Designing a minibinder for a bacterial PemK/MazF family toxin

How does one small protein cover a surface that mixes oily side chains, charged groups and exposed backbone? That is the problem posed by this site on a bacterial type II toxin-antitoxin system PemK/MazF family toxin. The starting binder, 71 residues long, meets it with two helices and a long C-terminal loop. All structures and binding effects described here are computed, and none is measured.

Target sequence: MLIKRGGVVRVYFPNSDLISSKRRPALVVQADNLATGLPQVLLALITSNLNRANHSSRVFIKLNTDEGRASGLRTDSIIMTDNIVTVLETEIDSIFGRLPDMQAVNDALRHSFGLNEAVEDFENGKSN

Starting binder: MLSRKERVRRLRAAHQRALRLIARAVVRWGRARGLSDDTIIQLVLEAYLEYLIAQGMLGNLPPNESDFDDD

Here is the predicted structure of the unmutated complex.
Amino acid sequence: MLIKRGGVVRVYFPNSDLISSKRRPALVVQADNLATGLPQVLLALITSNLNRANHSSRVFIKLNTDEGRASGLRTDSIIMTDNIVTVLETEIDSIFGRLPDMQAVNDALRHSFGLNEAVEDFENGKSN
Amino acid sequence: MLSRKERVRRLRAAHQRALRLIARAVVRWGRARGLSDDTIIQLVLEAYLEYLIAQGMLGNLPPNESDFDDD
Repeated sequence: MLIKRGGVVRVYFPNSDLISSKRRPALVVQADNLATGLPQVLLALITSNLNRANHSSRVFIKLNTDEGRASGLRTDSIIMTDNIVTVLETEIDSIFGRLPDMQAVNDALRHSFGLNEAVEDFENGKSN
Repeated sequence: MLSRKERVRRLRAAHQRALRLIARAVVRWGRARGLSDDTIIQLVLEAYLEYLIAQGMLGNLPPNESDFDDD
């Protein structure tokens, strides 16, 4: 199974009881050139809980768009770039879609990592 | 004594805090060198992955259930 950035994957996650598990969709966010030979992959979790929309770290995927159809998701969904997890490659059940344009995800990651914070603006406003 | 669930929650929170600290350091370092935001994003992700591996985390933790509508 070839795991590439922008892949939409189904992943086994343990539930909070640590006894049962559930398959959840996620987006591969690590760069392809970061292949370290390690058996782990960084993912942004995807939810259908639309109350998580309208946040700069979140990307809304509308099902009834060409992008939504390419994603393979079955309902309107939110990519949560503020919810980055690592999984073993063996925990990935399937690759079932792709996000063809990662620009919105990159913008959301910028927010999640504080790149849009006014550190430069704050420094422009302070004595340095 | 903390339950197993509570220990997992604390570990997940510790990992998210570590990501924020790593992001701040890498952003500061990369901007001082004139790296693009896209390059900095990938460096943050690489550093976080390496951190998790160094901590012995070779798999997933249960996600925060409040983020999901689990049937």

Each step alters the current lead, initially the starting binder, and is compared with it. Substitutions always belong to the binder.

Problem: What does Tyr48Phe/Pro62Val do to predicted affinity for the target?

Solution: Lowers it, so the starting binder stays. In helix 2, Phe48 touches the target's Leu42 and Ile84 just as tyrosine does. In the loop, Pro62 rests against the target's Pro14, Asn15, Ser16 and Leu18, whereas valine finds no lasting partner. Losing the rigid proline ring is the likelier cause, though the two substitutions are not separated.

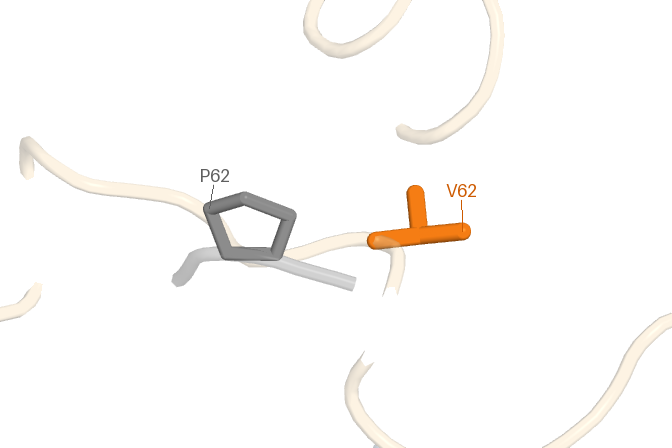
Pro62Val, with the old binder overlaid on the new pose, the old side chain gray and the new one orange; target residues, blue elsewhere, are too distant to appear. The close-ups each come from a single predicted structure, whose polar contacts are dashed; some don't hold up in repeat predictions, and the text doesn't count them.

Problem: Which way does predicted affinity move with Ala23Val/Asp38Gln/Ile41Ala/Leu45Gly?

Solution: Sharply downward, and the variant cannot be placed reliably. In the current lead, Ala23, Ile41 and Leu45 gather around the target's Phe113, while Asp38 only grazes its Asn106. Shortening Ile41 and Leu45 probably hollows out this hydrophobic cluster, and glycine may also loosen helix 2.

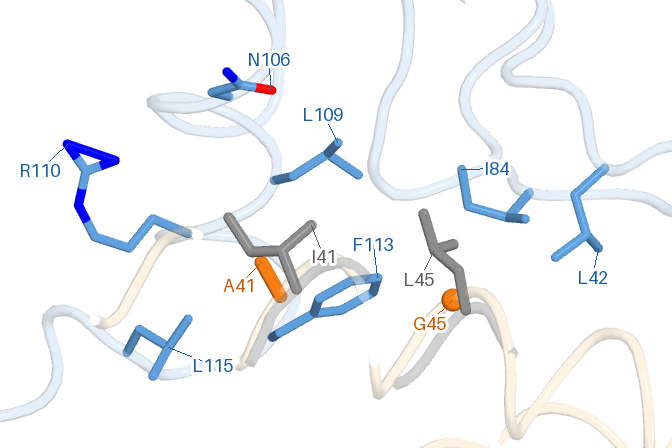
Ile41Ala/Leu45Gly overlaid on the earlier pose, near target Leu42, Leu109, Phe113 and Leu115.

Problem: Does Pro62Asp/Asp67Glu improve recognition of the target?

Solution: No, predicted recognition worsens, and no dependable bound structure emerges. Aspartate replaces the proline beside the target's Pro14 and Leu18, while glutamate lengthens a side chain that bonds with the target's Arg52 and Asn83. Either could unsettle the loop.

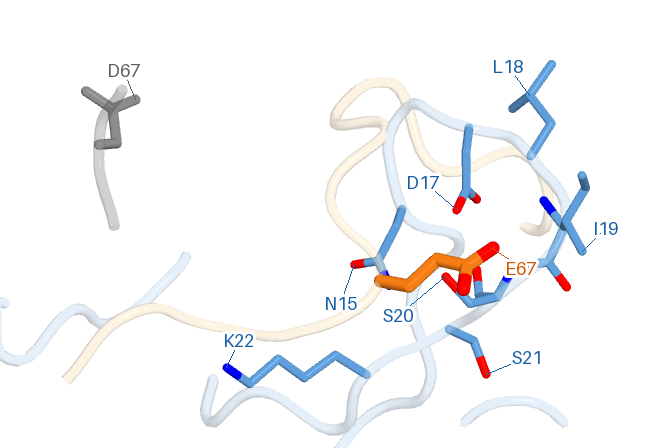
Asp67Glu overlaid on the earlier pose, with target Asn15 and Asp17 through Lys22.

Problem: What does His15Arg do to modelled affinity?

Solution: Raises it, and Arg15 joins the current lead. Histidine at this helix 1 position has no stable contact, and arginine just brushes the target's Thr86. Meanwhile, binder Asn60 gains a backbone-to-backbone hydrogen bond with Thr86 and loses its bond to target Glu91, and the backbone bond to target Gln40 passes from binder Met57 to Gly59. The benefit may therefore be indirect, through the seating of the loop.

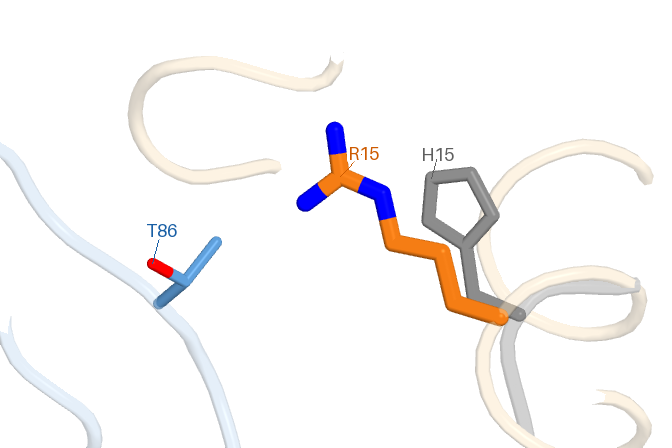
His15Arg beside target Thr86.

Problem: In which direction does Glu46Met/Pro63Glu take computed affinity?

Solution: Downward. Met46 in helix 2 keeps contact with the target's Leu34 and adds Thr36. Glu63 stays against the target's Phe13 and gains a backbone bond to Pro14, but gives up Arg24. Next door, binder Pro62 slips off target Asn15 and Ser16, suggesting that a less rigid loop costs more than the new contacts repay.

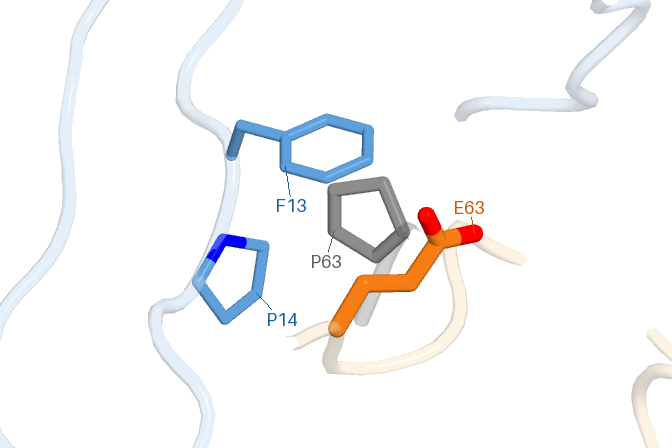
Pro63Glu near target Phe13 and Pro14, with the old binder overlaid on the new pose.

Problem: Does Leu45Asn/Leu58Ile confer better recognition?

Solution: No, recognition is predicted to be much worse. Ile58 touches the target's Gln40 as leucine does, although binder Asn60 loses its bond with target Thr86. Asn45 remains against the target's Leu42 and Phe113 and hydrogen-bonds to the backbone of Val29. That bond probably fails to repay the cost of stripping water from an amide in such oily surroundings.

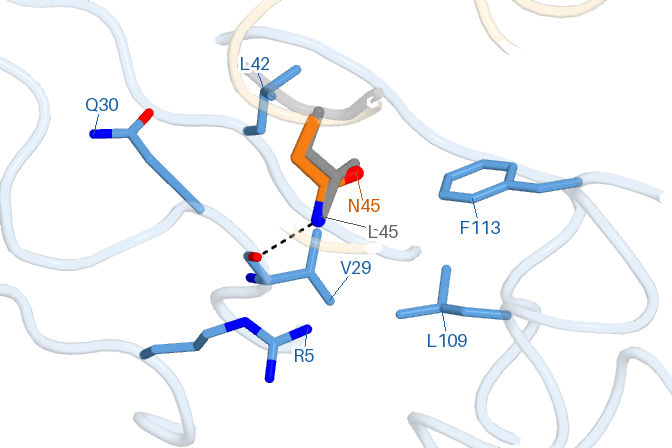
Leu45Asn among target Val29, Leu42, Leu109 and Phe113.

Problem: What does Asn60His do to expected affinity?

Solution: Reduces it. In the loop, asparagine bonds to the target's backbone at Tyr12 and Thr86 and lies against Phe13 and Val87. Histidine trades these for the target's Pro14 and Glu91, and binder Gly59 loses its bond to target Gln40. The bulkier side chain seems to fit this stretch less well.

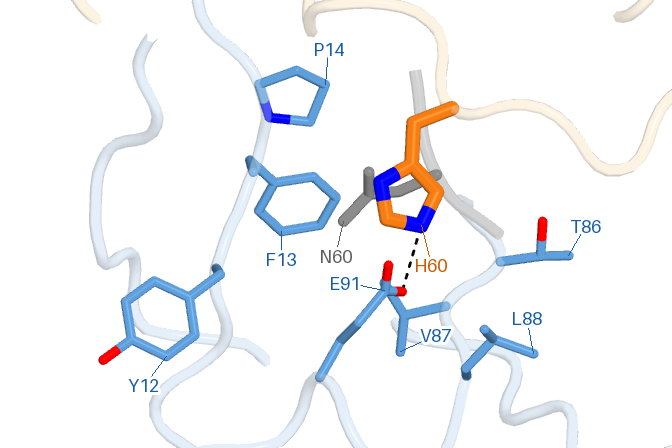
Asn60His with target Tyr12, Phe13, Pro14, Thr86 and Glu91.

Problem: Where does predicted affinity go with Gly59Arg?

Solution: Essentially nowhere, so the current lead stands. Glycine's backbone bond to target Gln40 disappears, as does the bond between binder Asn60 and target Thr86, and arginine settles on no partner. These loop bonds appear to be dispensable.

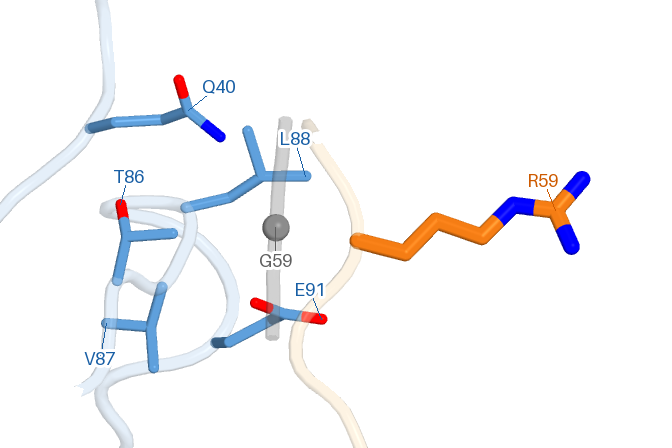
Gly59Arg with target Gln40, Thr86, Leu88 and Glu91.

Problem: Is the target better recognized with Ala23Trp/Asp38Lys/Leu45Gln/Asp71Leu?

Solution: No, modelled recognition deteriorates greatly, leaving no trustworthy complex to inspect. Tryptophan may crowd the target's Phe113 where alanine fits, and glutamine brings a polar group to the same hydrophobic patch. Binder Asp38 and Asp71 have little or no contact to lose, making them weaker suspects.

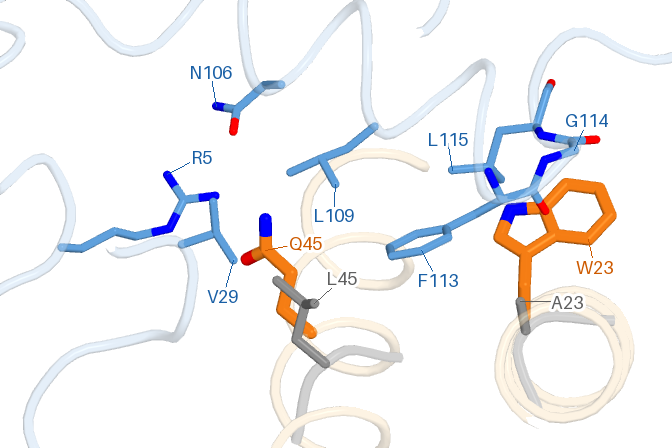
Ala23Trp/Leu45Gln overlaid on the earlier pose, near target Val29, Leu109, Phe113 and Leu115.

Problem: What does Phe68Gln do to computed affinity?

Solution: Lowers it. Near the end of the loop, phenylalanine covers the target's Arg24, Thr47 and Met80, while glutamine merely skims Arg24. Binder Asp67 also loses its hold on target Met80 and Asn83. A broad aromatic face apparently anchors this segment in a way that a flexible amide cannot.

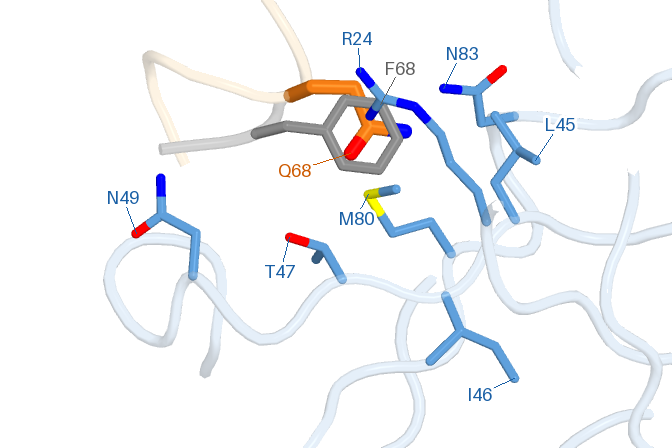
Phe68Gln with target Arg24, Thr47, Met80 and Asn83.

Problem: Which way does Leu61Arg/Pro63Ser/Glu65Thr/Asp71Lys move predicted affinity?

Solution: Far downward, and the binder shifts on the target. Ser63 loses proline's contacts with target Phe13 and Arg24. Arg61 loses leucine's faint contacts, Thr65 only grazes target Pro14, and position 71 stays free. Binder Asn60 also lets go of target Tyr12. Added flexibility and a more positive loop could both contribute.

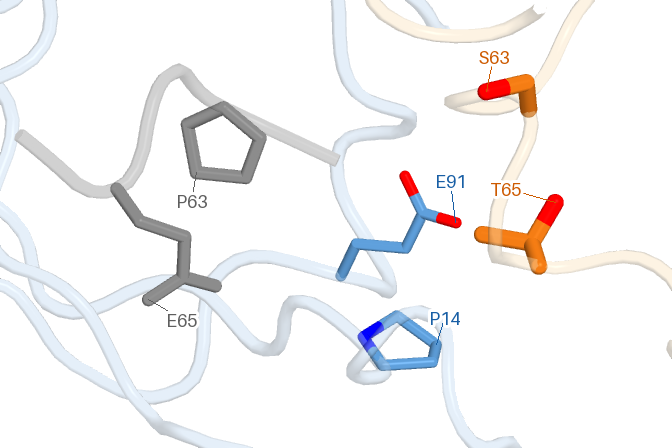
Pro63Ser/Glu65Thr with target Pro14 and Glu91, the old binder overlaid on the new pose.

Problem: Does Val8Leu/Leu45Met improve recognition?

Solution: No, it is predicted to weaken. Leu8 in helix 1 reaches the target's Ser16 and Leu18, where valine only brushes the latter. Met45 keeps leucine's partners and adds target Leu109, though binder Ile41 loses target Arg110. The contacts do not clearly explain the decline; flexible methionine may simply fit less well than branched leucine.

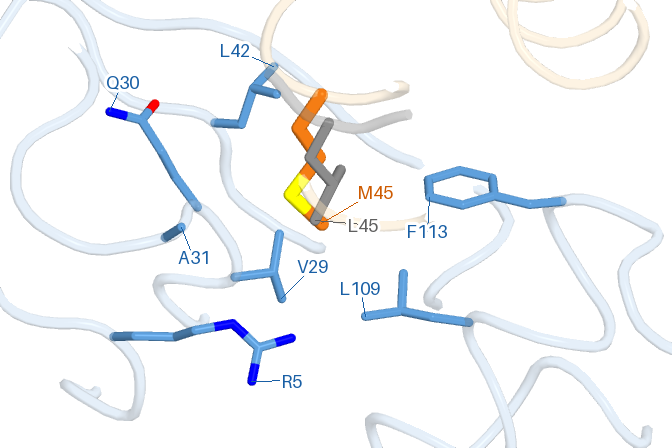
Leu45Met among target Val29, Leu42, Leu109 and Phe113.

Problem: What does Asp67Leu do to predicted affinity?

Solution: Increases it, and Leu67 is carried forward. Aspartate's salt bridge to target Arg52 and hydrogen bond to Asn83 are gone. Leucine instead lies against the target's Met80 and Asn83 while keeping the backbone bond to Thr47. A nonpolar side chain probably suits the surface beside Met80 better than a charge that must shed water to sit there.

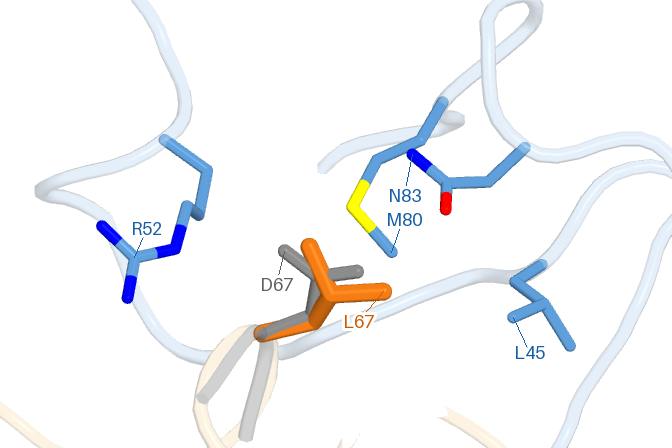
Asp67Leu with target Leu45, Arg52, Met80 and Asn83.

Problem: In which direction does modelled affinity move with Asp69Leu?

Solution: Neither; it stays about level, and the substitution is not kept. A backbone hydrogen bond to the target's Asn49 gives way to packing against the same residue, apparently an even trade.

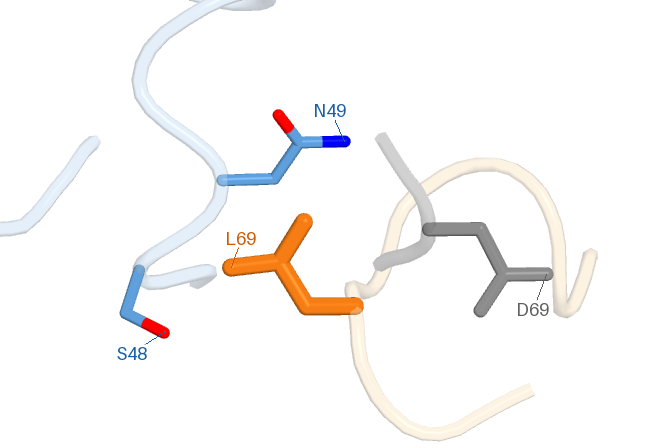
Asp69Leu beside target Ser48 and Asn49.

Problem: Does Asp70Ser confer improved recognition?

Solution: No, computed recognition is about the same, and the current lead stays. Aspartate only skims the target's Asn49 and Asn51 here, and serine makes no persistent contact, so little seems to be at stake.

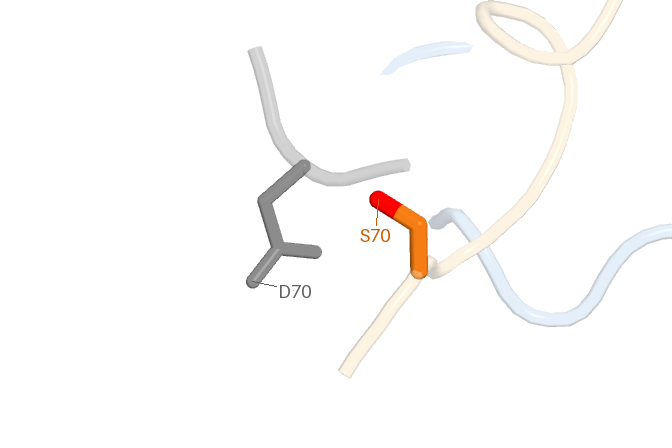
Asp70Ser, with the old binder overlaid on the new pose and no target residue near enough to draw.

Problem: What does Ile53Gln/Gly59Arg do to expected affinity?

Solution: Raises it, and both enter the current lead. Gln53 in helix 2 keeps the target's Leu38 but releases Thr36, and binder Leu49 now covers both. Binder Gln42 gains a bond to the backbone of target Val29, while Arg59 just grazes target Thr86. Since Gly59Arg alone makes little difference in an earlier lead, Gln53 or the combination may be responsible, perhaps by reseating helix 2.

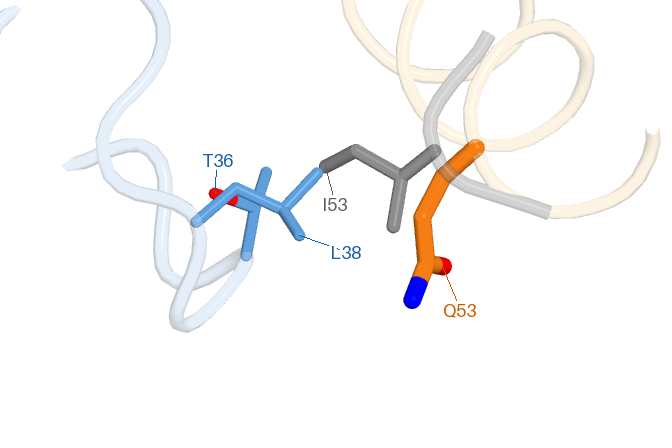
Ile53Gln beside target Thr36 and Leu38.

Problem: Where does Arg24Lys/Arg31Trp/Ile41Glu/Glu46Gln send predicted affinity?

Solution: Steeply downward, with no credible bound arrangement. Binder Ile41 normally nestles among the target's Asn106, Leu109, Arg110, Phe113 and Leu115, where burying a carboxylate is probably costly. Tryptophan also replaces the arginine that bonds to the Leu115 backbone. Binder Arg24 has no stable partner and Glu46 touches target Leu34, but no single substitution can be blamed.

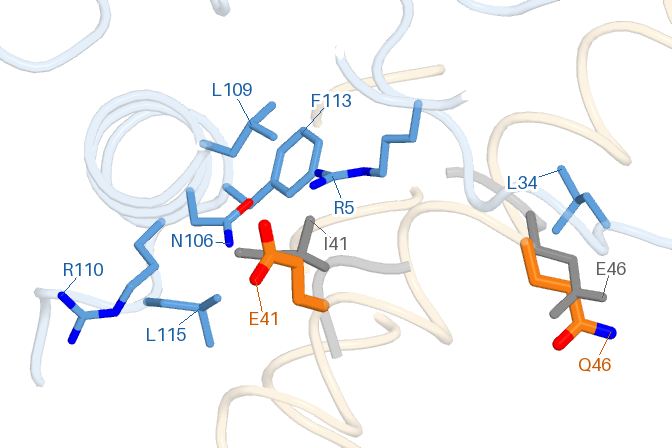
Ile41Glu/Glu46Gln overlaid on the earlier pose, near target Leu34, Leu109, Arg110 and Phe113.

Problem: Does Val27Glu bring better recognition?

Solution: No, modelled recognition worsens. Glu27 in helix 1 still touches the target's Leu115 and adds a salt bridge to Arg110. However, binder Arg31 loses both its packing and its hydrogen bond with Leu115, and binder Leu19 leaves target Ile84. The new charge pair seems not to offset the disturbance along the helix.

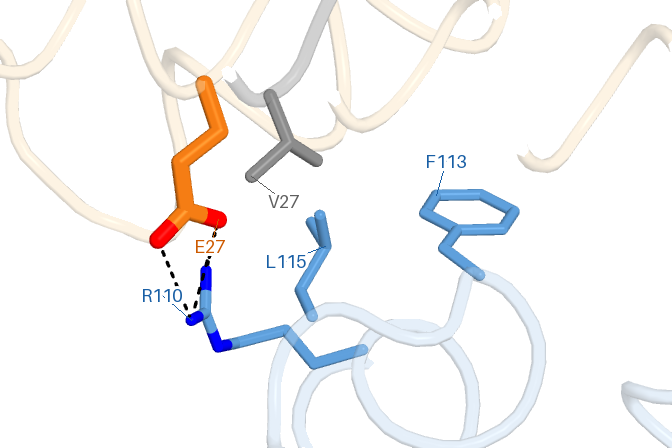
Val27Glu with target Arg110, Phe113 and Leu115.

Problem: What does Leu58Tyr/Asn60Pro/Phe68Tyr/Asp69Leu do to predicted affinity?

Solution: Raises it, and all four are kept. Tyr58 leaves the target's Gln40 and Thr86 for its Leu38 and Leu88. Pro60 gives up asparagine's hydrogen bonds but fits against the target's Phe13, Pro14, Val87 and Glu91. Tyr68 preserves the ring's contacts with target Arg24 and Thr47, and Leu69 settles against target Asn49. More nonpolar contact and a stiffer loop plausibly help, though the credit belongs to the group.

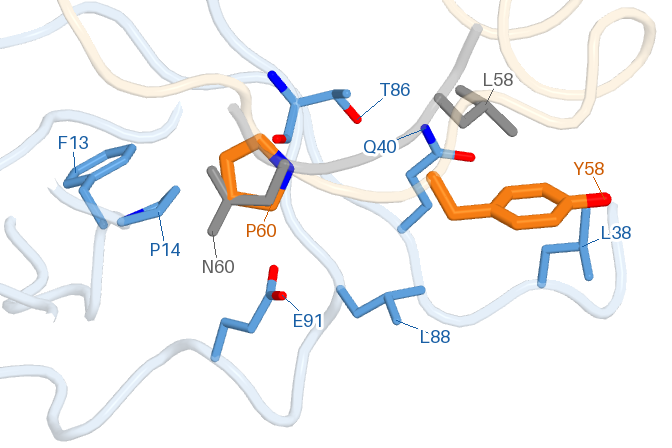
Leu58Tyr/Asn60Pro with target Phe13, Pro14, Leu38, Leu88 and Glu91.

This last lead is the best design overall, and it is predicted to bind far better than the start, with a confidently modelled interface. It carries His15Arg/Ile53Gln/Leu58Tyr/Gly59Arg/Asn60Pro/Asp67Leu/Phe68Tyr/Asp69Leu.

Final binder: MLSRKERVRRLRAARQRALRLIARAVVRWGRARGLSDDTIIQLVLEAYLEYLQAQGMYRPLPPNESLYLDD

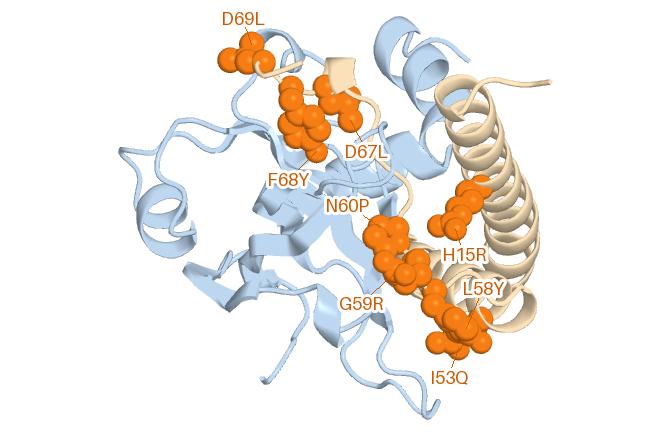
The whole final complex, with the target pale blue, the binder pale orange and side chains that differ from the start as orange spheres.

What, then, does this target want from a binder? On the helices, the predictions favor a hydrophobic face over the target's Val29, Leu42, Phe113 and Leu115. The binder supplies branched aliphatic side chains at Leu19, Val27, Ile41 and Leu45, and a small one at Ala23. Polar groups serve at the rim, where binder Arg31 and Gln42 bond to target backbone and Asp37 pairs with target Arg110. Arginine is favored at binder position 15, and Gln53 ends up hydrogen-bonded to target Gln40.

Along the binder's loop, the favored design has prolines at 60, 62 and 63 around the target's Phe13 and Pro14, tyrosine at 58, arginine at 59 paired with target Glu91, leucine at 67 and an aromatic ring at 68. Positions 69 and 70 appear tolerant. The predictions argue against shrinking Ile41 or Leu45, making either polar, charging position 27, and replacing Pro62, Pro63 or the ring at 68, although several of these lessons rest on grouped substitutions. An extra salt bridge or hydrogen bond is no guarantee of stronger predicted binding when the surrounding packing suffers.